# Nanobody mutations at the surface of a Pseudomonas diphosphokinase

The target was 2-amino-4-hydroxy-6-hydroxymethyldihydropteridine diphosphokinase from Pseudomonas, an enzyme of folate biosynthesis. The site combined loops, strands and helices and presented acidic, basic and hydrophobic side chains.

Target sequence: MLASTNSRDAYMSDPRPAVEVFLGVGSNTQRQRHLRIAICDLQHILRDIRCSPVYESAAIGIEAPAFHNLVVRGTTCLQLPKLSRALKELELKHGRNRESPAVVTLDVDILIYGEREGCIDGRVLPCDELITRAYVLKPMSQLVPEKLHPLTGLSYASLWAEFELKD

Starting nanobody sequence: EVQLVESGGGLVQAGGSLRLSCAASGSISGVKDMGWYRQAPGKQRVVVASISSDGSTDYSNSVKGRFTISRDNAKNTVYLQMNSLKPEDTAVYYCWLRLGSNLFYWGQGTQVTVSS

All structures and changes in binding were computed, not measured. Residues were numbered sequentially along each chain, without an antibody numbering scheme. Each mutant was made from and compared with the reference, the best binder up to that point.

## CDR3 and the adjoining CDR2

Our model estimated that R98→I with S101→G, both in CDR3, diminished binding. Binder position 98 gave up a salt bridge to target D107 and packing on V104 for contact with P101. Position 101 traded packing on target Y135 for backbone hydrogen bonds to D107 and D109. Either mutation could have been responsible.

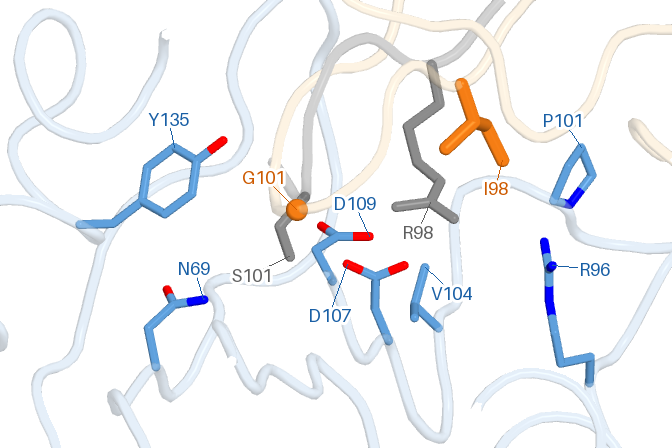
R98→I and S101→G near target P101, D107 and Y135, with old side chains gray, new ones orange and target residues blue. Dashes in these pictures mark polar contacts in a single prediction; the text follows the consensus of the predictions, so the two can differ.

As a result of L99→W in CDR3, predicted affinity was neither gained nor lost. Leucine only grazed target Y135, and tryptophan merely brushed E129, R133 and Y135, so the added bulk apparently found little to grip.

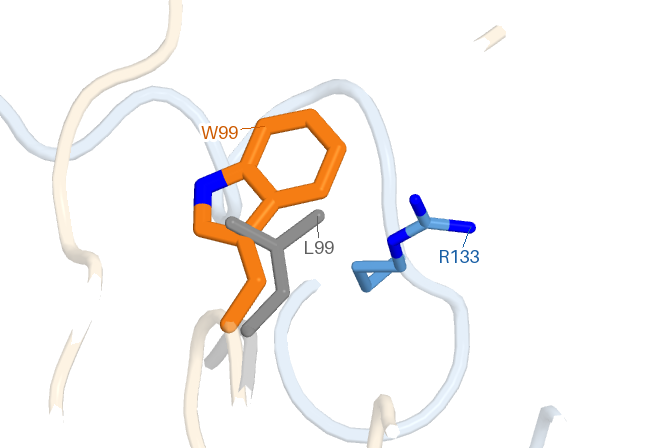
L99→W beside target R133.

When S50→R in CDR2 was assessed, the mutant was predicted to perform like the reference. Serine had hydrogen-bonded to target R96. Arginine packed on target R96 and P101 and bonded to the N97 backbone, but repulsion from R96 may have offset these gains.

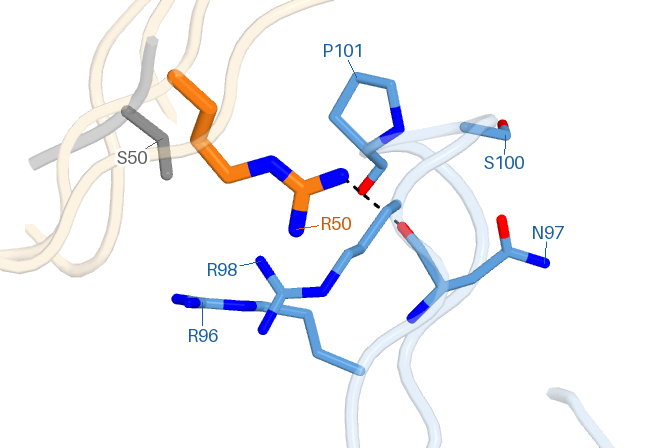
S50→R with target R96, N97 and P101.

The model estimated that F104→I in CDR3 left binding essentially unchanged. Isoleucine lost packing on target F67 and V104 but kept it on I62 and A102. It also extended the backbone pairing with target I60 to I62, suggesting that the ring was dispensable.

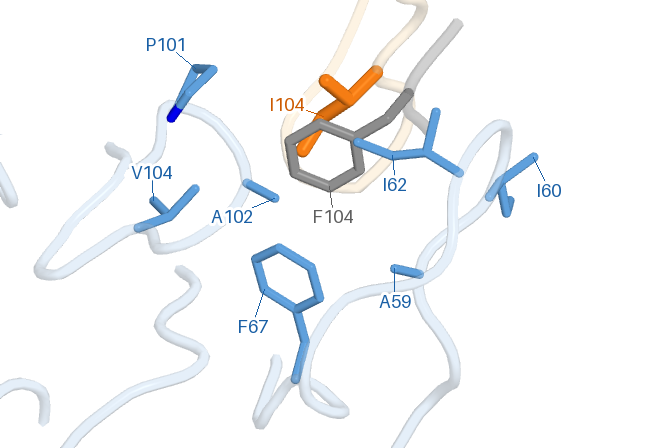
F104→I among target I60, I62, F67 and A102.

## CDR3 against target I60, F67 and Y135

With N102→T, predicted affinity was gained, and this mutant became the reference. Threonine kept the backbone hydrogen bond to target I60 and the packing on F67 and Y135. Asparagine's bond to target N69 disappeared, and binder S101 formed one instead. A compact, branched side chain may have fitted better beside the aromatic rings.

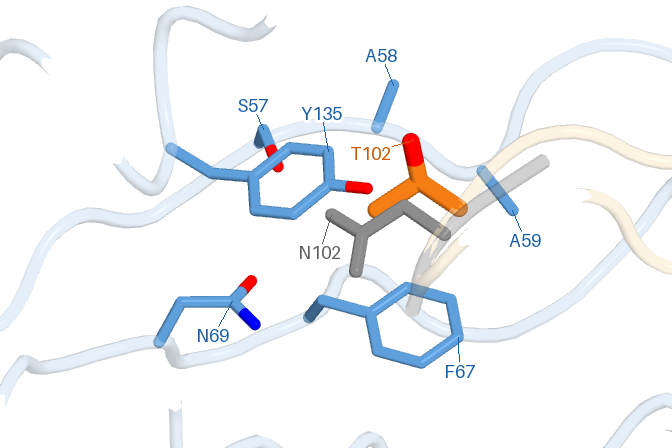
N102→T with target F67, N69 and Y135.

The L103→N mutant was computed to perform much like the reference. Both side chains packed on target I60, although binder F104 lost contact with target A59. Leucine's hydrophobicity seemed to contribute little here.

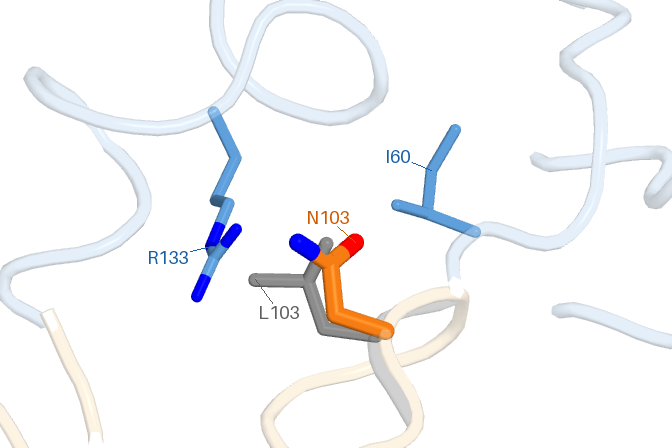
L103→N beside target I60 and R133.

By the model's estimate, T102→H weakened binding. Histidine retained threonine's contacts and added hydrogen bonds to target N69 and the A58 backbone. However, binder S101 lost its bond to target N69 and binder R98 left target V104, so the larger ring may have disturbed the loop.

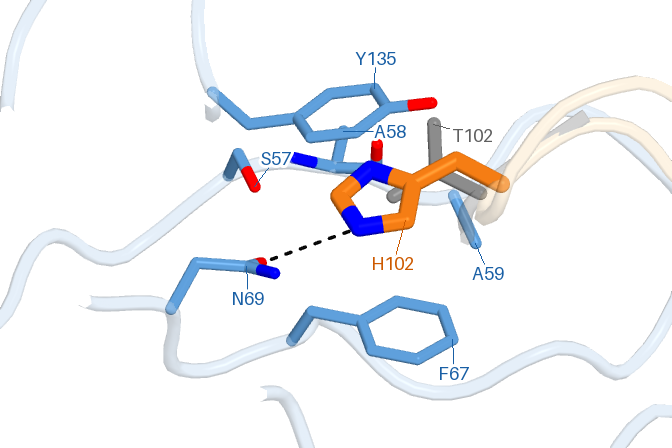
T102→H with target A58, F67, N69 and Y135.

L103→Y brought a gain in predicted affinity and was carried forward. Where leucine had packed only on target I60, tyrosine also reached R133 and Y135, plausibly because a flat ring suits both arginine and aromatic neighbours. Elsewhere, binder S50 bonded to target R96, and framework W106 to the target G61 backbone.

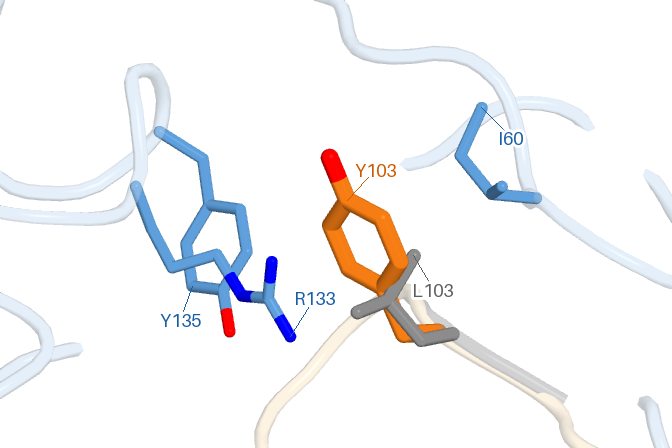
L103→Y against target I60, R133 and Y135.

The reversion T102→N was predicted to underperform the tyrosine-bearing reference. Asparagine added hydrogen bonds to target S57 and the A58 backbone, while binder F104 lost packing on target G61. As with histidine, extra polar contacts did not make up for replacing threonine.

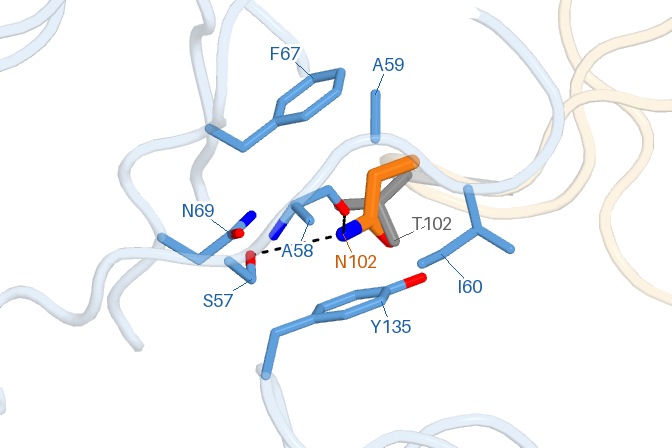
T102→N with target S57, A58, F67 and Y135.

## The CDR1 and CDR2 margins and the CDR3 flank

Our model estimated that S56→W in CDR2 reduced binding. Serine had scarcely reached target R96, whereas tryptophan packed on L92. Target R96 lost its hydrogen bond from binder S50 and its salt bridge with binder D58, which probably outweighed the new packing.

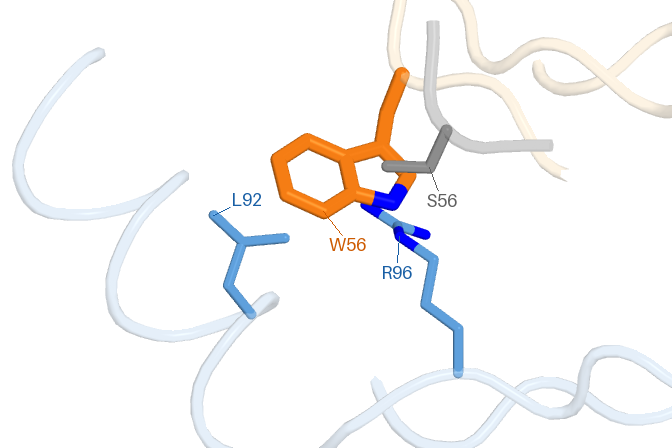
S56→W near target L92 and R96.

As a result of Y103→E in CDR3, predicted affinity was lost. Glutamate still touched target I60 and formed a salt bridge with R133, but the ring's packing on R133 and Y135 vanished and the binder shifted on the target. Charge pairing appeared a poor substitute for aromatic surface.

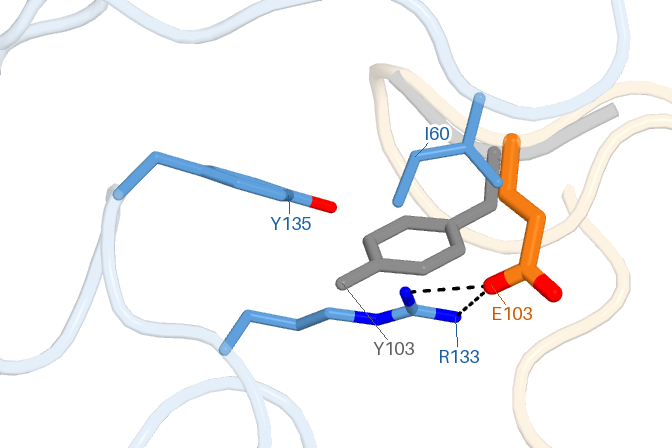
Y103→E with target I60, R133 and Y135.

On assessment, S53→N in CDR2 was predicted to fall short of the reference. Serine had lightly touched target K88, and asparagine made no lasting contact. So small a difference did not explain the result.

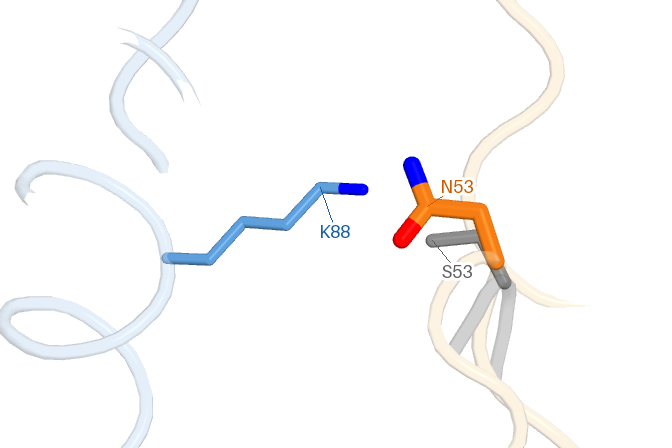
S53→N near target K88.

The model indicated that D33→I in CDR1 diminished binding. Aspartate had grazed target P101, while isoleucine grazed R96. New hydrogen bonds appeared elsewhere, but binder F104 lost packing on target G61. The contacts offered no clear cause.

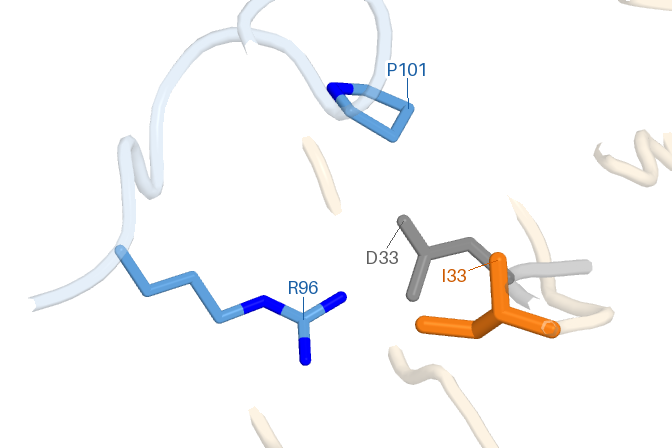
D33→I near target R96 and P101.

## The CDR3 tip and the face opposite target P101

With S101→Y, much of the predicted affinity was lost. Serine had hydrogen-bonded to target N69 and packed on Y135. Tyrosine reached further, bonding to the target G24 and V25 backbone and packing widely, including on G26, F67 and D107. Binder F104 lost contact with target F67, and binder S50 its bond to target R96. The cavity was probably too tight for a ring.

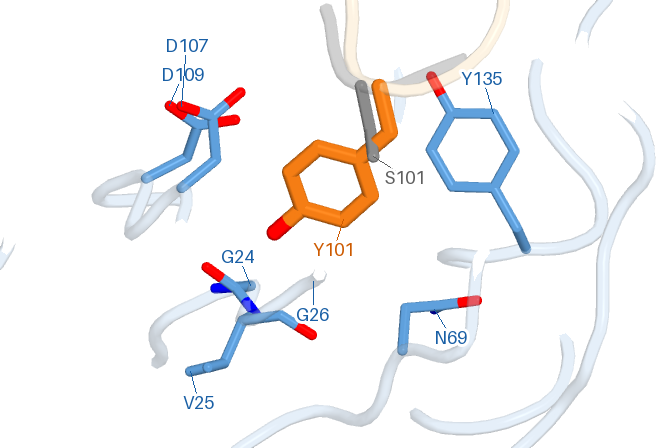
S101→Y among target G24, V25, G26, N69 and D107.

The T102→R mutant was computed to underperform the reference. Arginine preserved threonine's contacts and bonded to target S57 and the A58 backbone, while binder S50 lost its bond to target R96. This again suggested that longer polar side chains fitted position 102 less well.

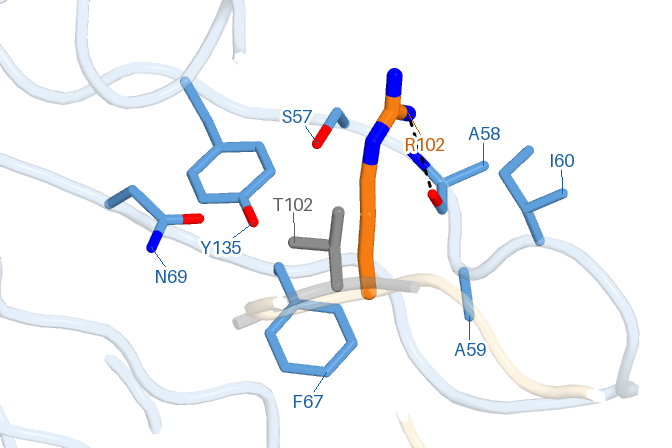
T102→R with target S57, A58, F67 and Y135.

Our model estimated that D33→Q lowered binding. Glutamine made only glancing contact with target R96 and P101. Binder D54 gained a salt bridge to target K88, but binder K64 approached the like-charged target R98 and the S50 bond was lost. Both replacements at position 33 removed a negative charge, which may have complemented this basic loop.

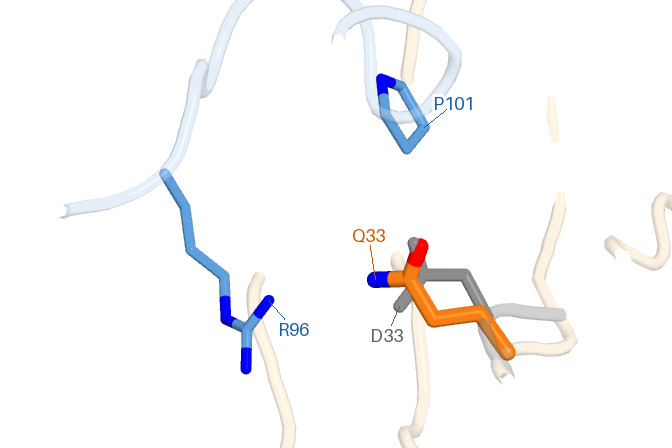
D33→Q near target R96 and P101.

G100→S together with S101→T caused a large loss of predicted affinity. Binder position 100, previously in faint contact, hydrogen-bonded to target Y135. Position 101 exchanged its contacts with target N69 and Y135 for packing on G26 and F67 and a bond to D107. Glycine may have permitted a turn that serine strained, but neither mutation was tested alone.

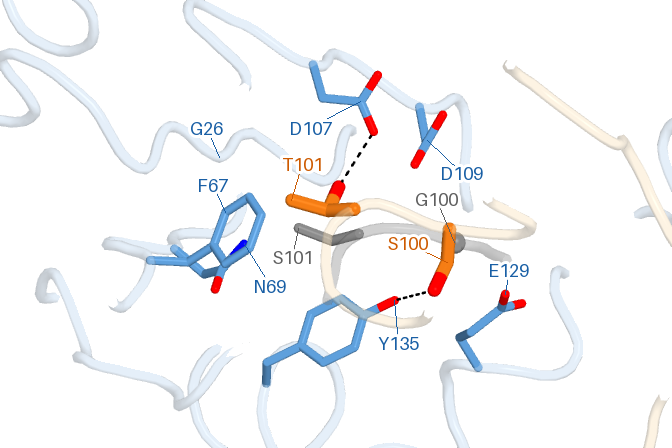
G100→S and S101→T with target G26, F67, D107 and Y135.

Assessed together, S50→W and S101→T were predicted to outperform the reference, and both were kept. Tryptophan replaced the hydrogen bond to target R96 with packing along R98, E99, S100 and P101. Threonine bonded to target D107 instead of N69, packed on F67 and D107, and retained serine's packing and backbone bond with Y135. Credit could not be divided, but S101→T was evidently compatible with improvement in a mutant that kept G100.

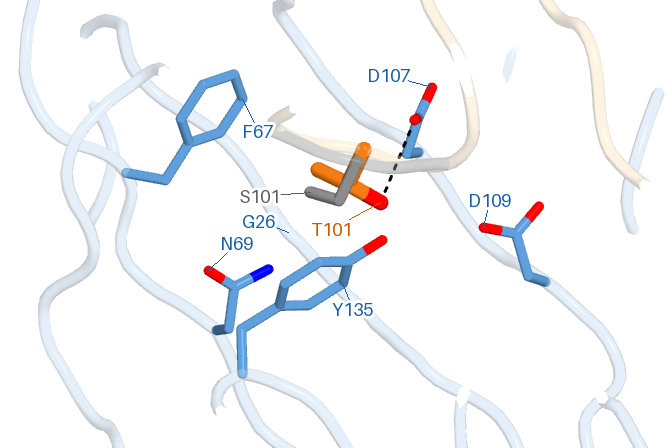
S101→T with target F67, N69, D107 and Y135.

## The resulting interface

The best design carried S50→W, S101→T, N102→T and L103→Y. It was predicted to bind far better than the starting nanobody, and its interface was modelled with confidence.

Final sequence: EVQLVESGGGLVQAGGSLRLSCAASGSISGVKDMGWYRQAPGKQRVVVAWISSDGSTDYSNSVKGRFTISRDNAKNTVYLQMNSLKPEDTAVYYCWLRLGTTYFYWGQGTQVTVSS

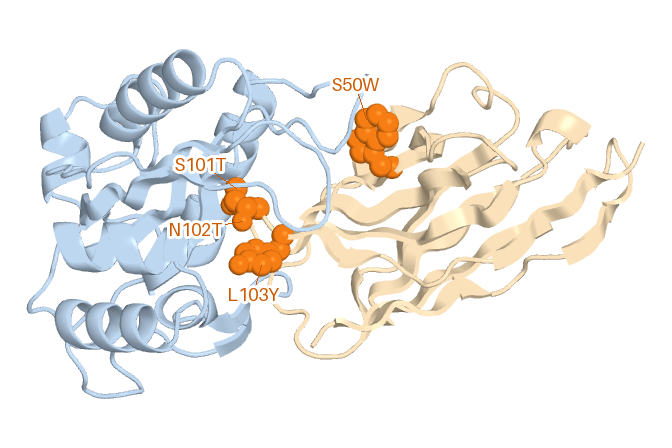
The final complex, with the target pale blue, the binder pale orange and side chains that differ from the start as orange spheres.

The predictions favored an interface centred on CDR3, with binder positions 102 and 104 pairing their backbones with target I60. They preferred small side chains at 101 and 102, threonine in the final design, against target F67 and Y135, and an aromatic ring at 103 across target I60, R133 and Y135. Position 104 accepted either hydrophobic residue examined. Tryptophan at 50, favored in combination with T101, covered the target loop from R98 to P101.

Complementary charges surrounded this core. Binder K32 paired with target E91 and D109, binder R98 with target D107, and binder D58 with target R96 and R98.

The predictions disfavored bulk at binder positions 56 and 101, longer polar side chains at 102, glutamate at 103, and the replacements tried for D33 and S53. Mutants that replaced binder R98 or G100 also fared worse, though each carried a second mutation. Added hydrogen bonds or salt bridges were not enough on their own, and the model appeared to favor side chains that fitted the available space.